Researcher: The target is an AraC effector-binding domain-containing protein from Bacillota: MKFKVETLPNYRLAYVRRVGPYGSANIEVMEKLKKWAREKNLSSIILAIQQDNPETTLPEDCRFDACIVISEDYQIDNSICEGELAGGKYLAYEVKHTAEDIQEAYANIFIDLQMNGYQIDNKPILERYTEEMVNNHYCEICVPIKA

The starting nanobody, numbered sequentially along its chain, is: QLQLVESGGGLVQAGGSMRLSCAASGTSFFLYMGWHRQAPGKQRELVARIDFGNTEYDDSVKGRFTISRDNTKNTVYLQMNSLKVEDTAVYYCAALVFLAYEGPSPLVAYWGQGTQVTVSS

Structure prediction before any mutation:
């Protein structure tokens, strides 16, 4: 499976947050973000970020962020939350946006990490979407790695 | 539905050895698998964790416990050597999984029911 090493810059984000068990409700959060973006005529990178590790955070306390990257000079109002993502090194995996192909990608990611000598960093794995990716039925899984 | 089944617990004398196994049933793939333990009156604590490139151990078990993983069977093992009375606890298998999903893949933790390990002096 193909991957690339990518250094992400620091991002300024607009986001919608849900607190609660991760699951199908995250789809609704993504739809809220996409609606907001359409109303603001924004077309940018969308990130799905599961901020908490459910091994060590109670399900009811887990934070899911549906995010869109905004420029540093974007004039944000009170209709959405503002935040940031610190930059860093990632392995980016391009994958067809189907349940089966995403499952296969996660199954292979860790084999590829071991074979290539990368170590996962203690930061969230990102699911990344652009308009081009969605139009071509792809997304990216971005796995944080240690330098 | 993913299920984790622990086996291998029981009674052992101090200084002895024991091997725990945790088999995952289902079609999911695991980000991490590991072992936690809970002694009487204490909070559950991490013992050992493994992904495909890294292991992590609590300081109290380093050099005595070894975690290993058989990815073809979705099974994780904990080899416990030089056991001490303070290792007495219920040992829980845990797995952290991105579920296959239309939309954002939810990250979920699954836990086994636990297996008792008792170390006698």
């Amino acid at each position: 499976m193909k991957f690339k090493v990518e250094t992400l810059p620091n991002y300024r984000l607009a986001y919608v947050r849900r607190v609660g068990p991760y699951g199908s409700a995250n789809i609704e959060v993504m739809e809220k973000l996409k609606k907001w973006a359409r109303e603001k005529n924004l077309s940018s990178i969308i990130l799905a970020i599961q901020q908490d590790n459910p091994e060590t955070t109670l399900p009811e306390d887990c934070r899911f962020d549906a995010c869109i990257v905004i420029s540093e000079d974007y004039q944000i109002d009170n209709s959405i939350c503002e935040g940031e993502l610190a930059g860093g090194k990632y392995l980016a995996y391009e994958v067809k946006h189907t349940a089966e192909d995403i499952q296969e990608a996660y199954a292979n990611i860790f084999i590829d990490l071991q074979m290539n000598g990368y170590q996962i960093d203690n930061k969230p794995i990102l699911e990344r979407y652009t308009e081009e990716m969605v139009n071509n039925h792809y997304c990216e899984i971005c796995v944080p790695i240690k330098a | 539905q993913l299920q984790l089944v622990e086996s291998g617990g029981g009674l052992v004398q101090a200084g002895g050895s024991m091997r725990l196994s945790c088999a995952a049933s289902g079609t999911s793939f695991f980000l991490y698998m590991g072992w936690h333990r809970q002694a009487p009156g204490k909070q559950r604590e991490l013992v050992a964790r493994i992904d495909f490139g890294n292991t992590e151990y609590d300081d109290s078990v380093k050099g005595r416990f070894t975690i290993s993983r058989d990815n073809t069977k979705n099974t994780v093992y904990l080899q416990m050597n030089s056991l001490k009375v303070e290792d007495t606890a219920v040992y829980y298998c845990a797995a952290l999984v991105f579920l296959a999903y239309e939309g954002p893949s939810p990250l979920v933790a699954y836990w086994g029911q636990g297996t008792q390990v008792t170390v006698s002096s």

Modeller: All structures and binding effects here are computed predictions, not measurements.

Researcher: Tell me whether the binder swaps Leu96Met and Leu107Gly affect binding.

Modeller: They seem to: predicted binding weakens greatly, so the starting design remains the reference. Both CDR3 leucines rest against target Pro54, and Leu107's backbone hydrogen-bonds to target Gln50. The variant cannot be placed reliably; glycine may remove packing and loosen the loop.

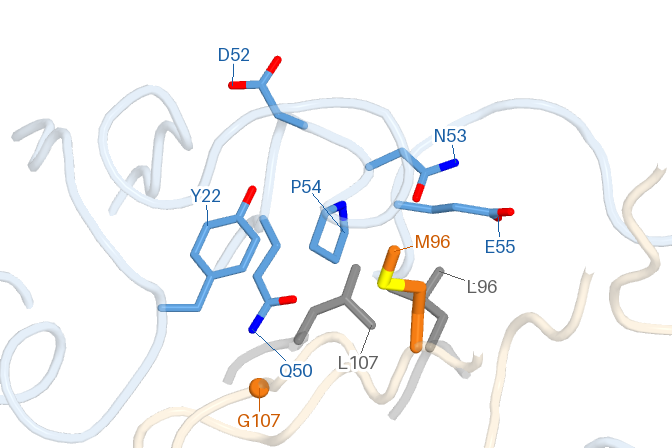
Leu107Gly and Leu96Met near target Gln50 and Pro54, with old side chains gray, new ones orange and target residues blue. Each close-up shows one of several predicted models, with close polar atoms joined by dashes; the description keeps to bonds found in a majority of the models.

Researcher: How would Phe98Leu, Ala100Trp and Pro106Ala change engagement?

Modeller: They strengthen predicted engagement, and all three enter the reference. Trp100 spreads over target His97, Thr98, Ala99 and Ile102, where alanine meets Ala99 and Gln103. Leu98 keeps target Tyr106 and trades Ile125 for Ile102 and Gln103, while Ala106 retains proline's partners. Fuller coverage of this target helix may explain the gain.

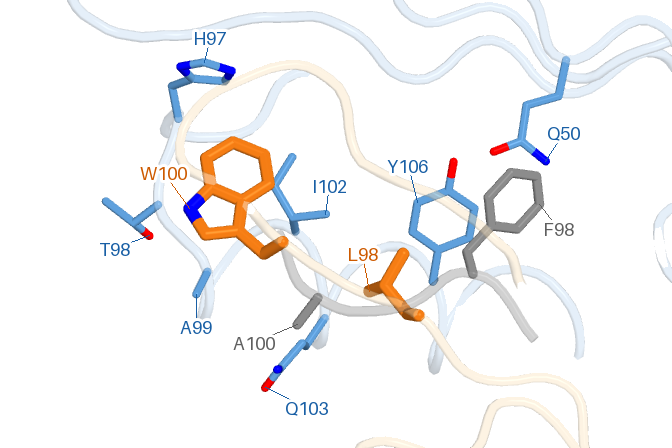
Ala100Trp and Phe98Leu beside target His97, Ile102 and Tyr106.

Researcher: Would one anticipate weaker binding with Phe29His, Tyr101Thr and Gly103Ser?

Modeller: Yes, weaker binding is anticipated. Tyr101 lies against target Gly23, Ser24 and Ile27, whereas threonine only grazes Ile102. Losing that ring may outweigh the hydrogen bonds from His29's backbone to target Tyr106 and from Ser103 to target His97 and Tyr129.

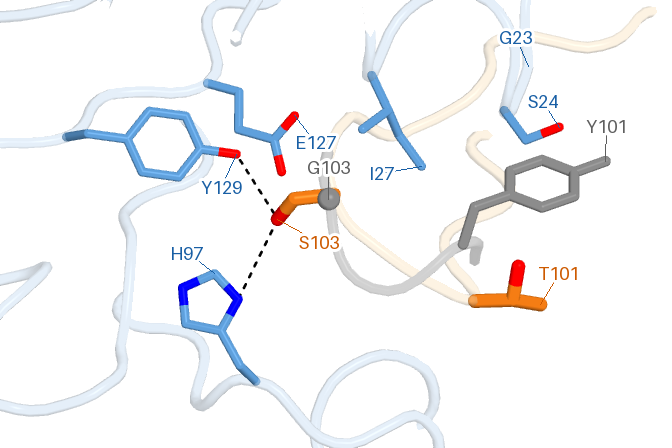
Gly103Ser and Tyr101Thr with target Ile27, His97 and Tyr129.

Researcher: Would Asp51Ser, Leu98Phe and Tyr101Phe improve our hit?

Modeller: No, a large setback is predicted. Ser51 gives up aspartate's contact with target Phe110, and binder Gly103 loses its backbone hydrogen bond to target His97. Both phenylalanines keep their predecessors' partners, so the contacts hardly explain so large a drop.

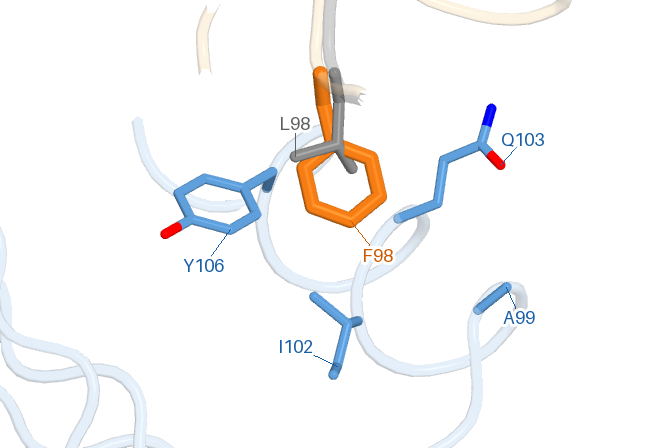
Leu98Phe beside target Ile102, Gln103 and Tyr106.

Researcher: Tell me if Phe29Leu, Leu98Asp and Pro104Asn compromise binding.

Modeller: Yes, predicted binding is severely compromised, with no dependable bound arrangement. In the reference, Leu98 touches target Ile102 and Tyr106, and Pro104 nestles among target Asn26, Ile27, Met30 and Phe64. These largely hydrophobic surfaces probably compensate poorly for stripping water from aspartate or asparagine.

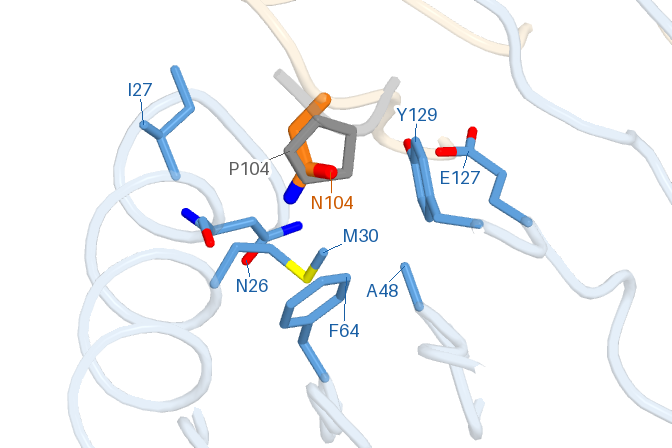
Pro104Asn with target Ile27, Met30 and Phe64.

Researcher: Describe how a variant with Phe52Val, Pro104Glu and Leu107Phe binds.

Modeller: It is predicted to bind far more weakly than the reference, and its placement is uncertain. The reference has Phe52 on target Ala107 and Leu107 on target Tyr106. Resizing them may spoil the fit, while Glu104 would bring charge to proline's greasy site.

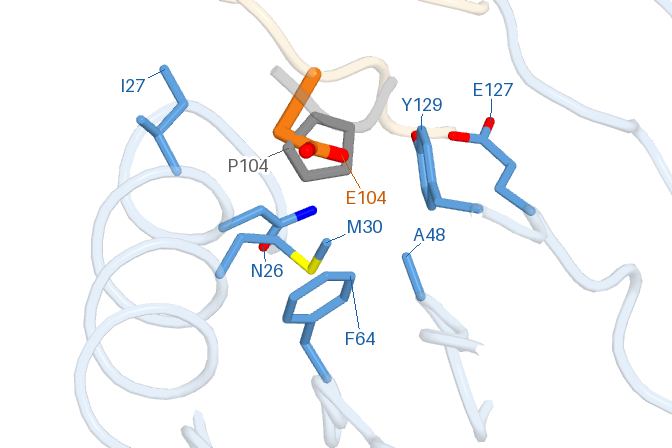
Pro104Glu with target Ile27, Met30 and Glu127.

Researcher: Do Tyr101Phe and Gly103Arg affect binding?

Modeller: They seem to: modelled binding weakens. Phe101 preserves tyrosine's contacts, which points toward the other swap. Arg103 reaches target His97, Tyr129 and Val134 but lacks glycine's backbone bond to His97, which binder Glu102 now makes. The loop may prefer glycine's flexibility here.

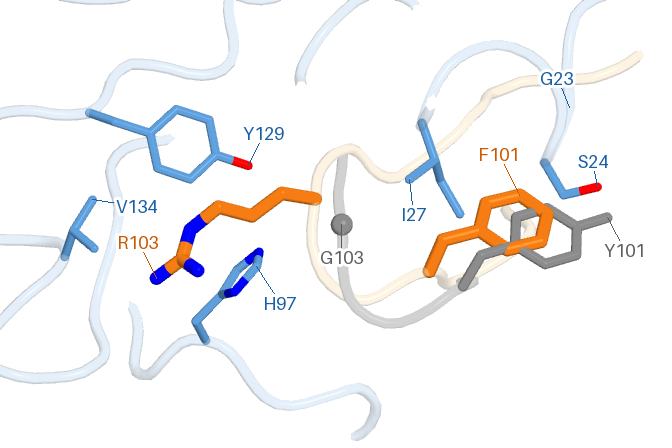
Gly103Arg and Tyr101Phe near target Ile27, His97 and Val134.

Researcher: How would Leu98Phe, Trp100Phe and Val108Ala change engagement?

Modeller: They weaken predicted engagement. Phe100 lacks tryptophan's reach to target His97 and Thr98, Phe98 exchanges target Ile102 and Gln103 for Ile125, and Ala108 loses valine's hold on target Tyr22. Any of these could contribute.

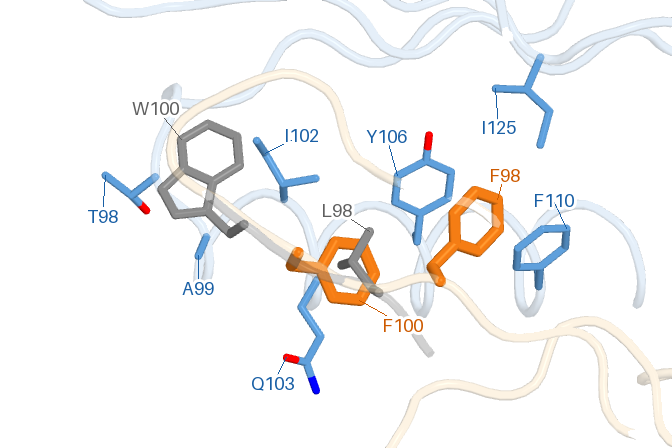
Trp100Phe and Leu98Phe among target Thr98, Ile102, Tyr106 and Ile125.

Researcher: Would one expect Asp51Arg, Phe52Trp and Pro104Asn to reduce binding?

Modeller: Yes, weaker binding is expected. Binder positions 51 and 52 still meet target Phe110 and Ala107, respectively, though CDR1 slips off Phe110. Of proline's partners, Asn104 keeps only target Ile27, again suggesting that a polar side chain suits this site poorly.

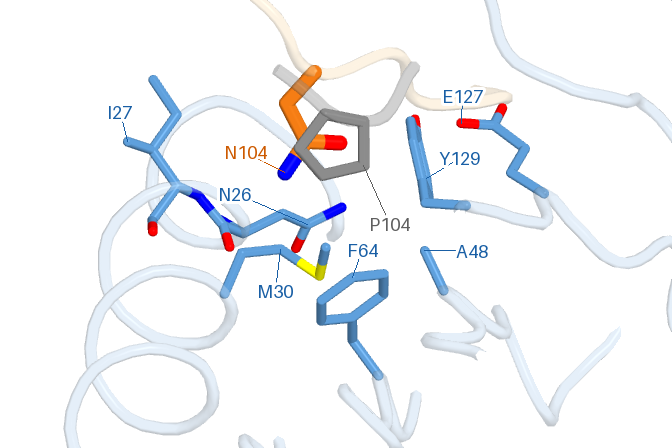
Pro104Asn near target Asn26, Ile27 and Met30.

Researcher: Would Trp100Asp with Leu107Gln improve on the reference?

Modeller: No, this step is a predicted setback. Asp100 hydrogen-bonds to target Gln103 but retains only Ala99 from tryptophan's broad footprint. Gln107 keeps the backbone bond to target Gln50 while losing Tyr106. The new polar contact probably cannot replace the lost packing.

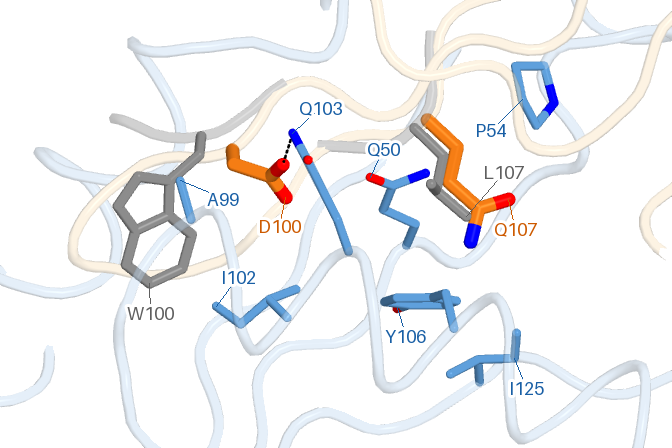
Trp100Asp and Leu107Gln with target Gln50, Ala99, Gln103 and Tyr106.

Researcher: Tell me if Asp51Ile, Phe52Met and Leu96Arg compromise binding.

Modeller: Yes, predicted binding falls sharply. Ile51 stays on target Phe110, Met52 shifts from target Ala107 to Ile111, and Arg96 trades packing against target Pro54 for a hydrogen bond to Asn53. Accommodating a long, charged residue at the base of CDR3 may be costly, but the contacts leave the cause unclear.

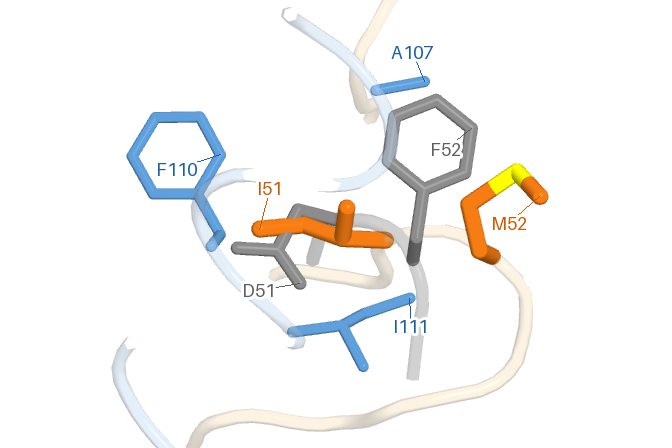
Phe52Met and Asp51Ile beside target Ala107, Phe110 and Ile111.

Researcher: How does a variant with Phe29Ser, Val108Lys and Ala109Arg compare?

Modeller: It is predicted to bind much more weakly than the reference, and no trustworthy complex emerges. The reference sets Phe29 against target Gln103, Val108 against target Tyr22, and Ala109 against target Pro54 and Glu55. Long cationic side chains may crowd the latter sites despite the nearby glutamate.

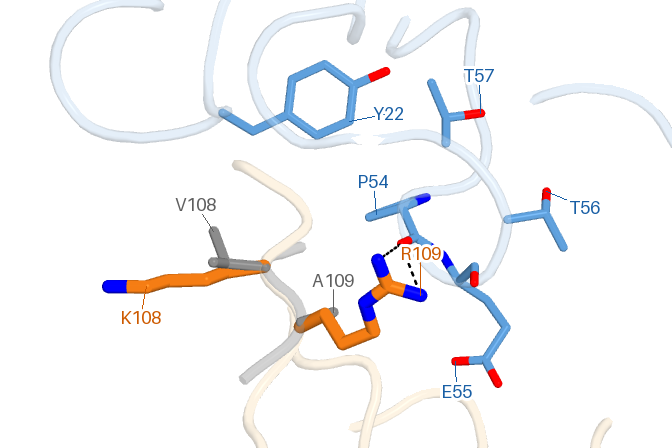
Ala109Arg and Val108Lys with target Tyr22, Pro54 and Glu55.

Researcher: Tell me whether Tyr32Ser and Phe52Arg affect binding.

Modeller: They seem to: predicted binding improves, and both join the reference. Where phenylalanine touches target Ala107, Arg52 forms a salt bridge with target Glu104, hydrogen-bonds to Asn108 and leans on Ile111. Ser32 relinquishes tyrosine's contacts with target Glu55 and Phe110. Arginine's charged tip and aliphatic stem plausibly suit this mixed surface, though neither swap is tried alone.

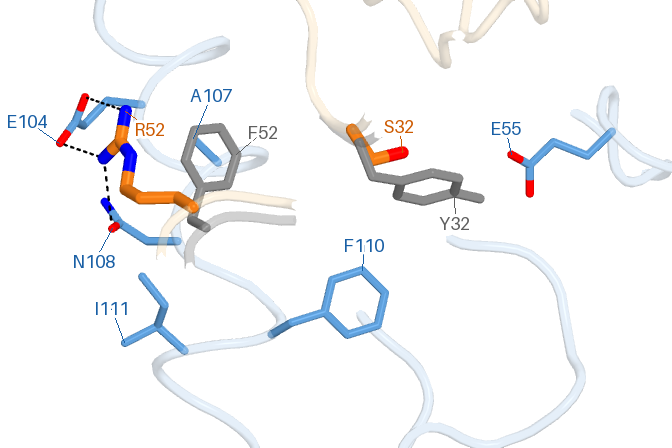
Phe52Arg and Tyr32Ser with target Glu55, Glu104, Asn108 and Ile111.

Researcher: How would Ser105Lys and Ala106Gln change engagement?

Modeller: They weaken modelled engagement. Lys105 keeps the backbone bond to target Glu127 but loses serine's side-chain bond, with no salt bridge in return. Gln106 adds hydrogen bonds to target Gly23 and Asn26, while binder Pro104 leaves target Asn26 and Ile27. The extra bulk may displace the loop.

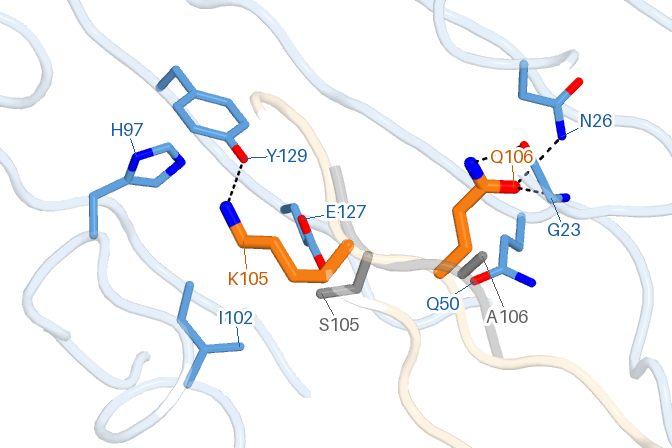
Ala106Gln and Ser105Lys near target Gly23, Asn26 and Glu127.

Researcher: Would one anticipate weaker binding with Phe30Ile, Tyr101Phe and Pro104Val?

Modeller: No; better binding is predicted, and all three are kept. Binder position 30 has no stable target contact before or after. Phe101 holds target Gly23, Ser24 and Ile27 without the hydroxyl. Val104 stays nonpolar and retains target Asn26 and Ile27, but loses Met30 and Phe64. These contacts do not explain the gain.

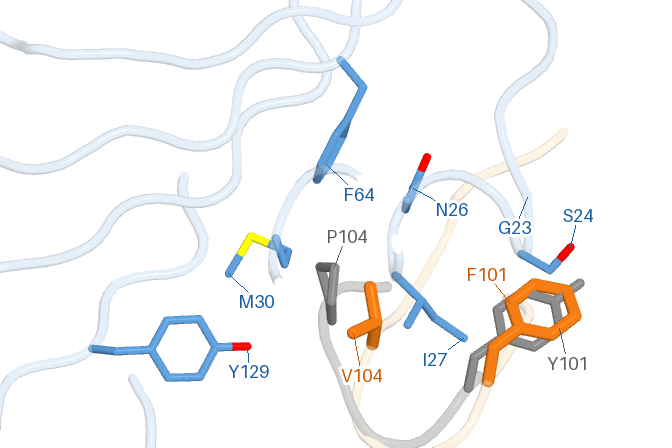
Pro104Val and Tyr101Phe beside target Gly23, Ser24, Asn26 and Ile27.

Researcher: Which design comes out best overall?

Modeller: The one carrying Phe30Ile, Tyr32Ser, Phe52Arg, Phe98Leu, Ala100Trp, Tyr101Phe, Pro104Val and Pro106Ala. It has a confidently modelled interface and is predicted to bind far better than the start: QLQLVESGGGLVQAGGSMRLSCAASGTSFILSMGWHRQAPGKQRELVARIDRGNTEYDDSVKGRFTISRDNTKNTVYLQMNSLKVEDTAVYYCAALVLLWFEGVSALVAYWGQGTQVTVSS

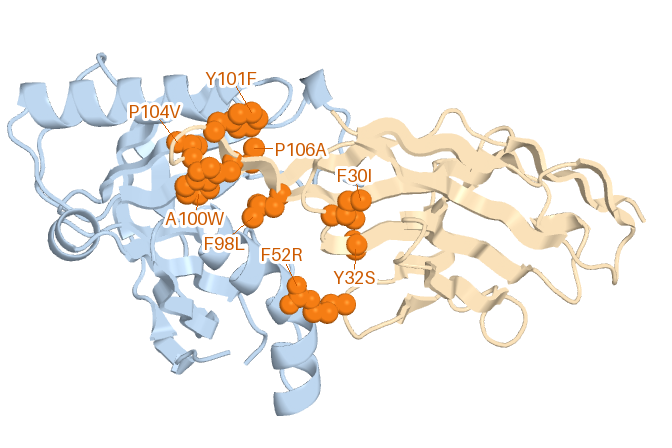
The final complex, with the target pale blue, the binder pale orange and side chains that differ from the start as orange spheres.

Researcher: What does this target want from a binder?

Modeller: Every step combines swaps, so individual preferences are inferences. The predictions favor a largely hydrophobic CDR3: Leu98 and Trp100 along the target helix around Ile102, with an aromatic ring at binder position 101 and valine or proline at 104 against target Ile27. They also favor small residues at binder positions 103, 105 and 106, preserving hydrogen bonds to target His97 and Glu127, and Leu107 with its backbone bond to target Gln50. In CDR2, Arg49 and Arg52 pair with target Glu55 and Glu104, respectively.

Designs fare worse in the predictions when they shrink binder Trp100, remove the ring at 101, make 98 or 104 polar, or put long, charged side chains at 96, 108 or 109.